Student: The target is the bacterial UPF0102 protein KDB15_02725.

Target sequence: MSVDPARSIRPVPRERPDSGGAHLALGRHGEDLAAAWYLERGYELIARNWRCPAGELDLVLRTGSTVVFCEVKTRTSERFGSPFEAVDRRRQGRLRSAALEFLRCETAGARSLRFDVAGVIGSAVEVRQDAF

Starting binder: SEEEWRYYAKKYLGDPAEFRREAREAVERSGISEELFDEMFRLMLQILREDPTPPADPVDYFKEMVASLQ

Here is the predicted structure of the unmutated complex.
Amino acid sequence: MSVDPARSIRPVPRERPDSGGAHLALGRHGEDLAAAWYLERGYELIARNWRCPAGELDLVLRTGSTVVFCEVKTRTSERFGSPFEAVDRRRQGRLRSAALEFLRCETAGARSLRFDVAGVIGSAVEVRQDAF
Amino acid sequence: SEEEWRYYAKKYLGDPAEFRREAREAVERSGISEELFDEMFRLMLQILREDPTPPADPVDYFKEMVASLQ
């Protein structure tokens, strides 16, 4: 028996932004895209959302003997400002302090370090290496 | 720069030669590369220079970092 078209049609689940859930989902999506960008280029992801009293590191990656600390900046569109607007001085300090704590614990094979910024607008990823 | 490094090492650590000796010993003890140690030291100097609320005792902050490399 054929199914009634009206009964068979399911509404596409409404994707409503809620003030908290949509913001968190956008941030996680951007981090996934940024991580994928690095993985496709042969980087190894060694930590994600790593936290210590000094701060938080979004992505920690390795390429050869270089450890990369990547800050992920996500926007829904360019009208909300550039994801590459300067990371303010206080934020840079916390990121540097958290990186030092990470390196105290995870130094095997490392010989250099780098701070990157990954800008994510929608599904597009652009990475500025050695951003600060 | 080497000049910038020397300036801040003298300002915060007192004796650059003593600092280099302590750093050399820490590198030898820990097995960490000299390159990574230099990067970590540069990072620490950036924190001290640019942090609006710097550590209360920069010498102690540096010595704790060096000691933790064991």
């Amino acid at each position: 028996m054929s199914v009634d078209p009206a009964r068979s049609i399911r509404p596409v689940p409404r994707e409503r932004p809620d003030s908290g859930g949509a913001h968190l989902a956008l941030g996680r999506h951007g981090e996934d895209l940024a991580a994928a960008w690095y993985l496709e280029r042969g980087y190894e992801l060694i930590a994600r959302n790593w936290r210590c009293p000094a701060g938080e590191l979004d992505l920690v990656l390795r390429t050869g003997s270089t450890v990369v600390f990547c800050e992920v900046k996500t926007r829904t569109s360019e009208r909300f400002g550039s994801p590459f607007e300067a990371v303010d001085r206080r934020r840079q300090g916390r990121l540097r302090s958290a990186a030092l704590e990470f390196l105290r614990c995870e130094t095997a094979g490392a010989r250099s370090l780098r701070f990157d910024v990954a800008g994510v607008i929608g599904s597009a990823v652009e990475v500025r290496q050695d951003a600060f | 720069s080497e000049e910038e490094w020397r300036y801040y090492a003298k300002k915060y650590l007192g004796d650059p030669a003593e600092f280099r000796r302590e750093a050399r010993e820490a590198v030898e003890r820990s097995g960490i590369s000299e390159e990574l140690f230099d990067e970590m030291f540069r990072l620490m100097l950036q924190i001290l220079r640019e942090d609006p609320t710097p550590p209360a005792d920069p010498v102690d902050y540096f010595k704790e970092m060096v000691a933790s490399l064991q």

Tutor: Every structure and binding outcome here is predicted rather than measured.

Student: What does E39R/M40L/M65I do to the starting binder?

Tutor: The modelled interface improves greatly, and this becomes the template, the best design so far, on which further changes are made. Unlike M65, I65 packs against the target's L100 and R104. R39 trades target S112 and L113 for F115 and a hydrogen bond to the F132 backbone, while L40 moves from target L100 and L103 to L113. The binder shifts, losing contacts with target A110 and R111 but bringing its Y61 against E101 and R104. No single change can take the credit.

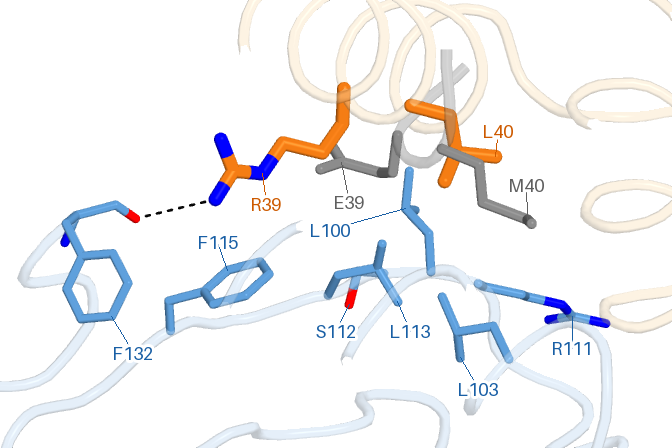
E39R/M40L near target L100, L113, F115 and F132, with old side chains gray, new ones orange and target residues blue. The close-ups each come from a single predicted structure, whose polar contacts are dashed; some don't hold up in repeat predictions, and the text doesn't count them.

Student: What about L43E/D51S/L69P?

Tutor: It comes out far behind in the prediction. E43 gains a salt bridge to target R96 but puts a charge against hydrophobic L100 and F115, probably a poor exchange for leucine. Proline, lacking a backbone NH, loses L69's backbone hydrogen bond to target A110, along with its packing. S51's new contact with target G93 evidently cannot compensate.

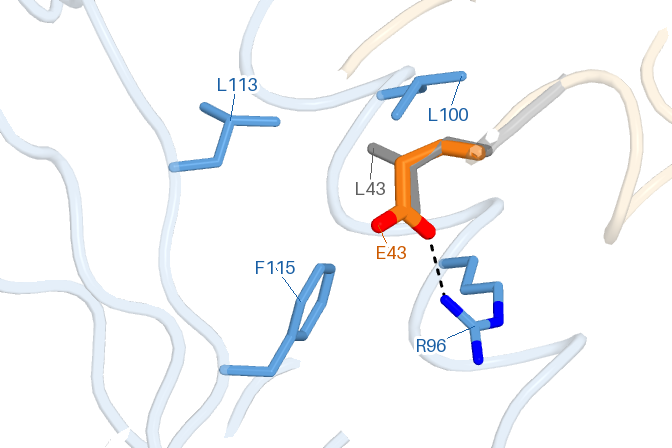
L43E among target R96, L100 and F115.

Student: And R39K/Q46S/S68N?

Tutor: This design is predicted to bind more tightly and becomes the template. K39 forms a salt bridge with target D130 and rests on L113 instead of F115. Where S68 hydrogen-bonds to the target backbone at L103 and T107, N68 reaches L103, R104 and E106, plausibly capping that helix's end. These gains may outweigh losing Q46's hydrogen bond to target R96.

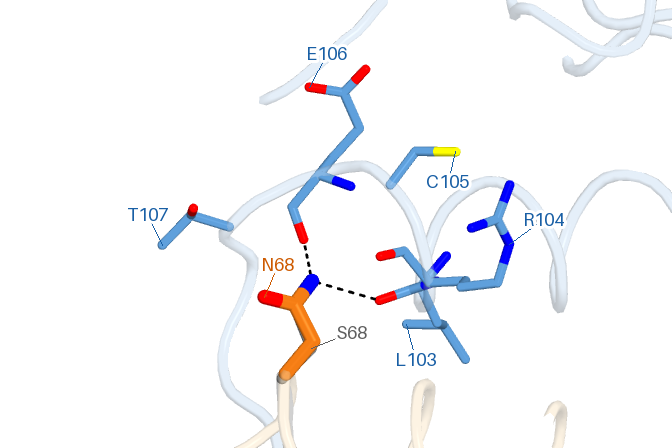
S68N beside target L103, R104 and E106, with the old binder overlaid on the new pose.

Student: How does K39M/I47R/N68Y fare?

Tutor: It is predicted to destabilize the complex severely. No reliable placement emerges, so explanations are guesses: arginine brings charge to I47's site beside target R96 and L100, tyrosine may not reproduce N68's hydrogen bonds, and methionine cannot keep K39's salt bridge.

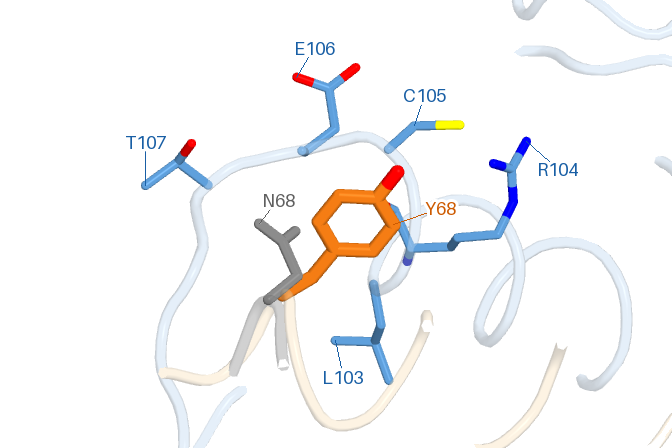
N68Y overlaid on the template's pose near target L103, R104 and E106.

Student: What happens with D51G/P52I?

Tutor: The modelled interface improves, and both changes join the template. P52 has no lasting target contact, whereas I52 lies against the target helix at G93, R94 and S97. The binder's Y61 also gains target L100. Neither residue at 51 engages the target, though glycine might help the loop settle.

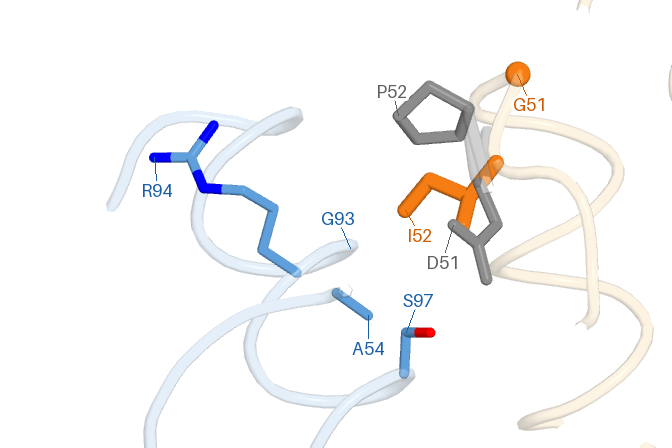
D51G/P52I near target G93, R94 and S97.

Student: And L36A/I47R/Y61F?

Tutor: Predicted binding is much weaker, with no dependable pose. Alanine shortens a side chain that covers target R111 and L113, phenylalanine lacks Y61's hydroxyl for bonding to target E101, and R47 may repel target R96. Any of these could contribute.

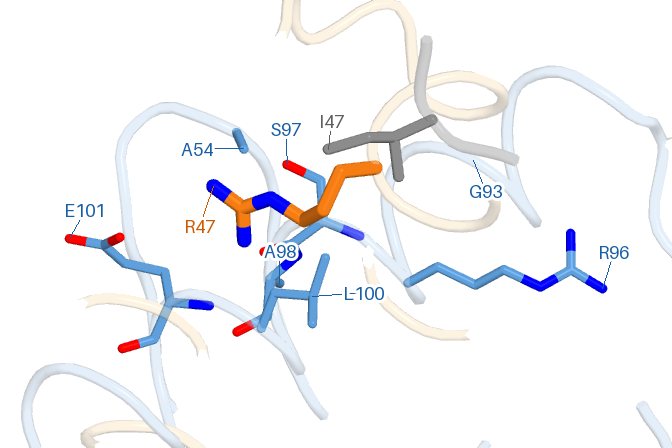
I47R overlaid on the template's pose near target R96, S97 and L100.

Student: What does M44I/S46D/E64D do?

Tutor: It is predicted to be neutral, so the template stays. I44 meets target L100 more fully than methionine, and D46 turns a hydrogen bond with target R96 into a salt bridge. However, the shorter D64 loses the bridge to target R104, and L40 leaves target L113. Gains and losses may cancel.

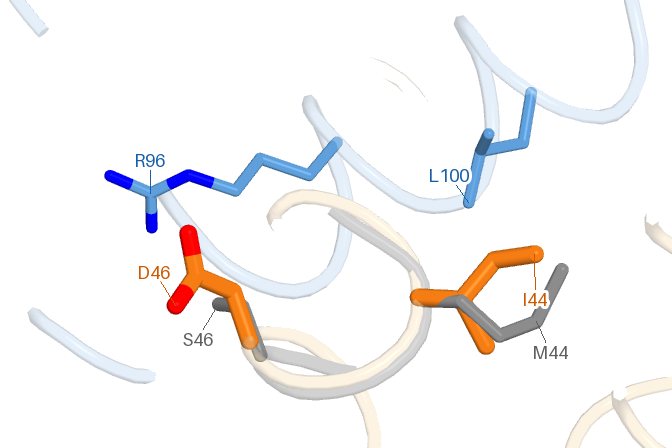
M44I/S46D beside target R96 and L100.

Student: How about K39Y/L43I?

Tutor: The prediction is essentially level, and neither change is kept. Y39 retains packing with target L113 and F115, and I43 with target R96, L100 and F115, although S46's hydrogen bond disappears. Both sites seem to accept another sizeable, largely nonpolar side chain.

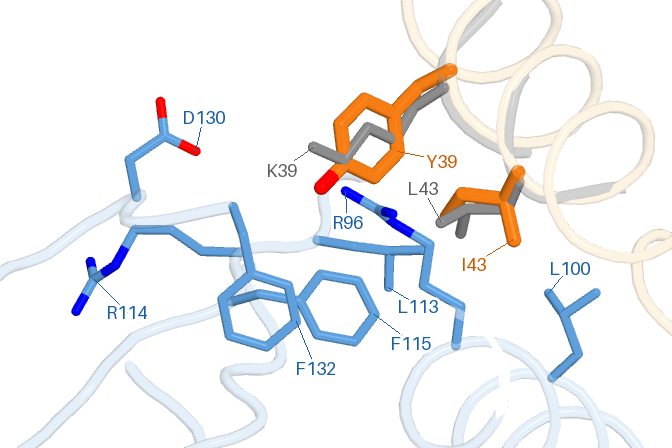
K39Y/L43I against target R96, L100, L113 and F115.

Student: And L36R/N68D?

Tutor: The pair is predicted to be strongly deleterious, leaving the binder's position uncertain. R36 would replace leucine's packing with a positive charge beside target R111. D68 lacks asparagine's amide hydrogens and may repel the target's backbone carbonyls.

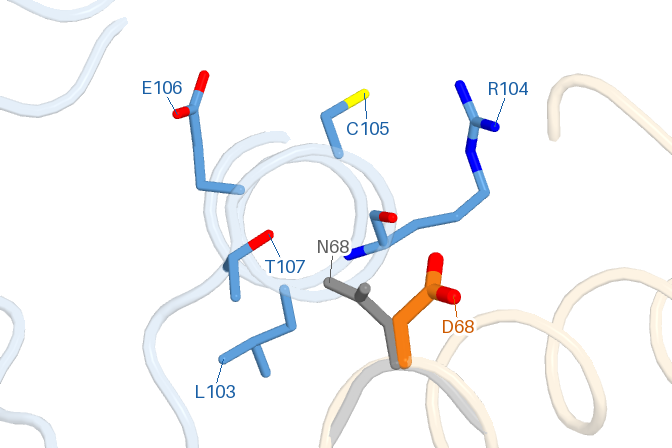
N68D overlaid on the template's pose near target L103, R104 and E106.

Student: What comes of L40F/I47Y?

Tutor: It falls far behind in the prediction, without a trustworthy arrangement. In the template, L40 fits against target L113, and I47 against target R96, S97 and L100. Aromatic rings may be too bulky for one or both spaces.

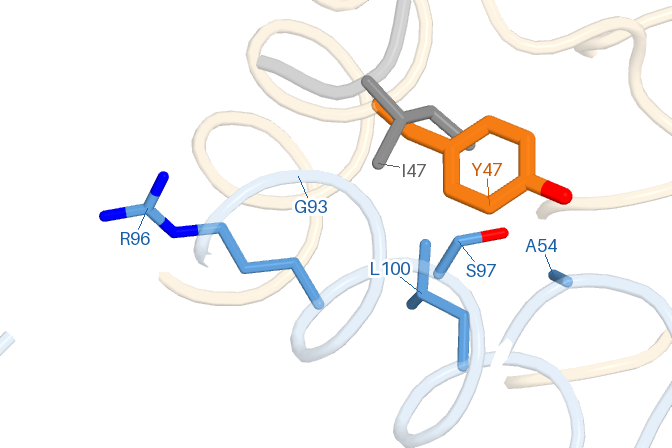
I47Y overlaid on the template's pose near target R96, S97 and L100.

Student: What about L43G/Y61F?

Tutor: The modelled interface deteriorates sharply. Glycine gives up nearly all of L43's packing with target R96, L100 and F115, probably leaving a cavity. F61 keeps target R104 but loses L100 and the hydrogen bonds to E101. The binder's R42 also ends up near the like-charged target R96.

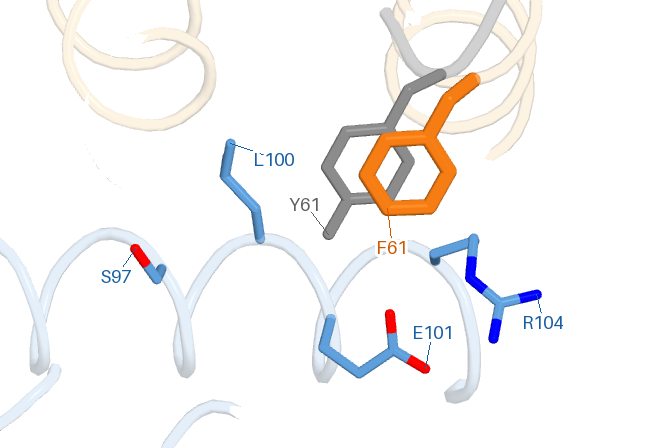
Y61F beside target L100, E101 and R104.

Student: And N68E/L69F?

Tutor: This design is predicted to bind far more weakly. F69 adds target A110 and R111 to leucine's contact with L103, but E68 loses all of N68's hydrogen bonds to the target backbone. That loss is a plausible cause, though the ring could also be responsible.

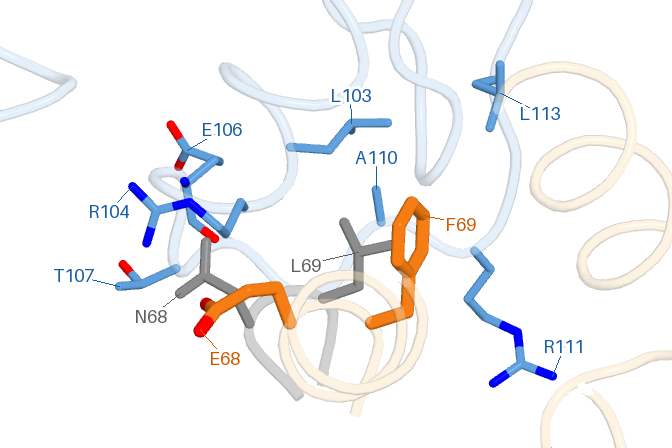
N68E/L69F near target L103, R104, A110 and R111.

Student: How does L36A/E64Q compare?

Tutor: It comes out behind in the prediction. A36 loses target L113 and only grazes R111, while neutral Q64 still touches target R104 but cannot form the salt bridge. Both losses may matter.

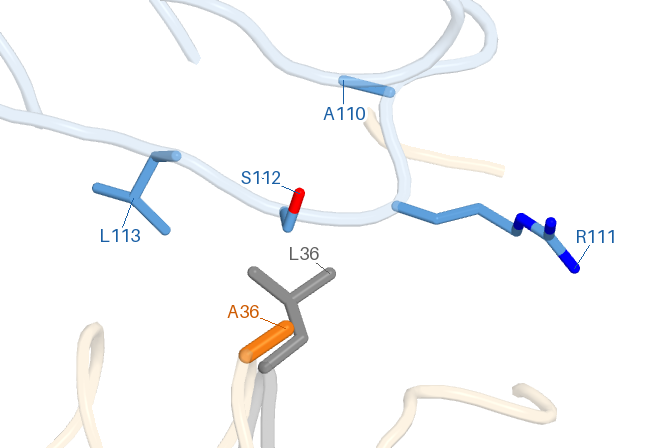
L36A beside target R111 and L113.

Student: What does E50Y/Y61N do?

Tutor: It is predicted to destabilize the complex greatly, and no pose is convincing. Asparagine is probably too short to span target L100, E101 and R104 as Y61 does. Y50 removes a negative charge near target R89.

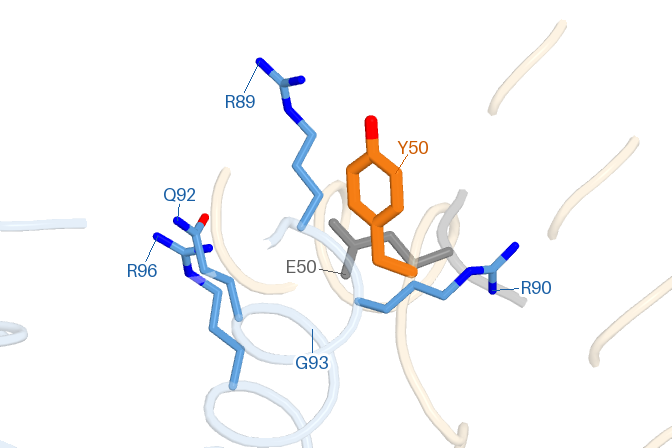
E50Y near target R89, G93 and R96.

Student: And S46A/E64H/I65M?

Tutor: Predicted binding weakens greatly, with no settled placement. Alanine cannot make S46's hydrogen bond to target R96, and mostly uncharged histidine is unlikely to keep E64's bridge to target R104. Position 65 reverts to methionine, which lacks steady target contact in the starting design.

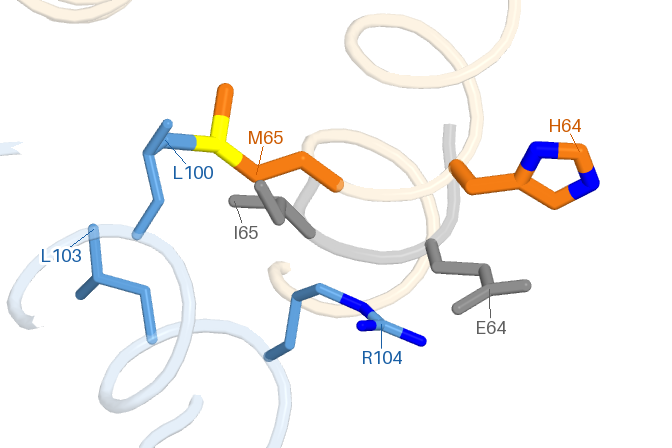
E64H/I65M beside target L100, L103 and R104.

Student: What about E3D/G14S/E34D?

Tutor: These changes are predicted to be neutral and are not kept. None of the positions holds onto the target before or after. S46's hydrogen bond to target R96 again drops out, suggesting it is dispensable.

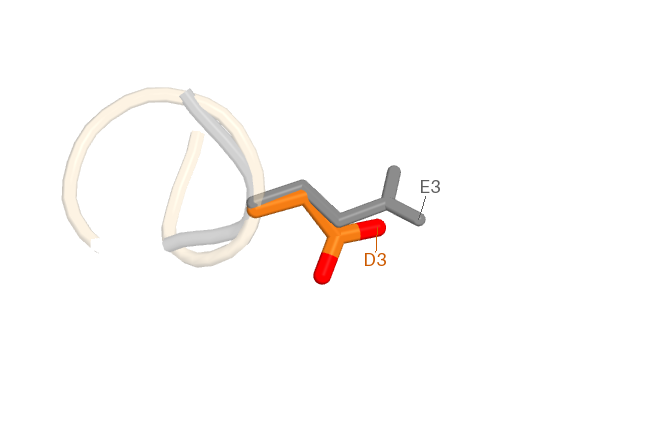
E3D, with no target residue close enough to draw.

Student: How does E50I/L69D fare?

Tutor: It lands far behind in the prediction, with its contacts unresolved. D69 would put a charge where leucine meets the target's hydrophobic L103, and isoleucine may suit the site by target R89 and G93 less well than glutamate.

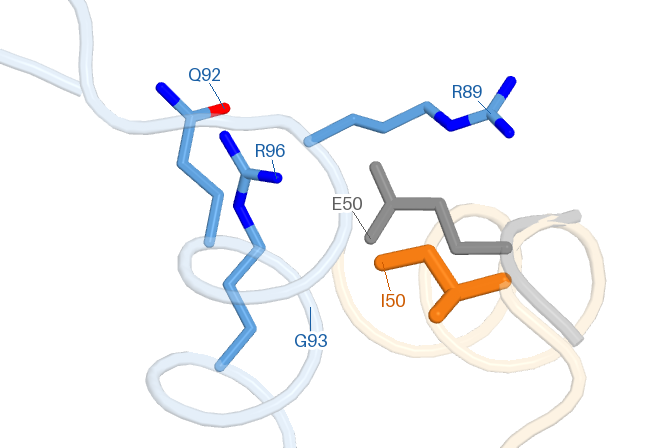
E50I overlaid on the template's pose near target R89 and G93.

Student: And K39W/I52K/I65R?

Tutor: The combination is predicted to be highly deleterious and yields no reliable pose. Isoleucines give way to positive charges beside the target's R94 and R104, which suggests repulsion. Tryptophan might also crowd K39's site on target L113 and F115, although tyrosine is tolerated there.

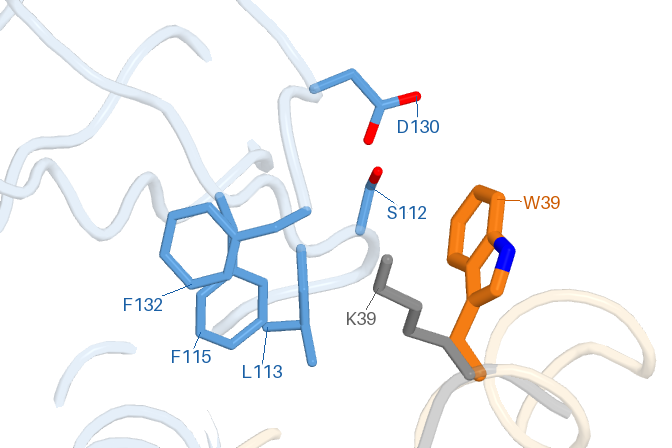
K39W overlaid on the template's pose near target L113, F115 and D130.

Student: Which design is best overall?

Tutor: The template carrying E39K/M40L/Q46S/D51G/P52I/M65I/S68N. It is predicted to bind far more tightly than the start, with a confidently modelled interface.

Its sequence: SEEEWRYYAKKYLGDPAEFRREAREAVERSGISEELFDKLFRLMLSILREGITPPADPVDYFKEIVANLQ

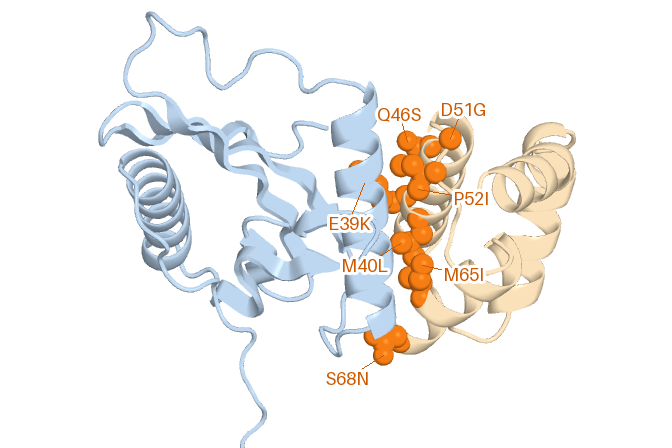
The whole complex, with the target pale blue, the binder pale orange and side chains that differ from the start as orange spheres.

Student: So what does this target want from a binder?

Tutor: The predictions favor medium-sized aliphatic side chains along the target helix from G93 to R104, supplied by binder positions 43, 47, 52, 65 and 69. Leucines at 36 and 40, with lysine or tyrosine at 39, extend that packing onto the target strand around L113 and F115.

They also favor specific polar partners: tyrosine at 61 for target E101, glutamate at 64 for target R104, and asparagine at 68 for the target backbone at the helix's end.

Designs fall behind in the predictions when they carry positive charges at 36, 47, 52 or 65, all beside target arginines, or acids at 43, 68 or 69. The same holds for tiny residues at 36 or 43, aromatics at 40, 47 or 68, and replacements of E50 or Y61. Because the changes come in groups, each preference remains an inference.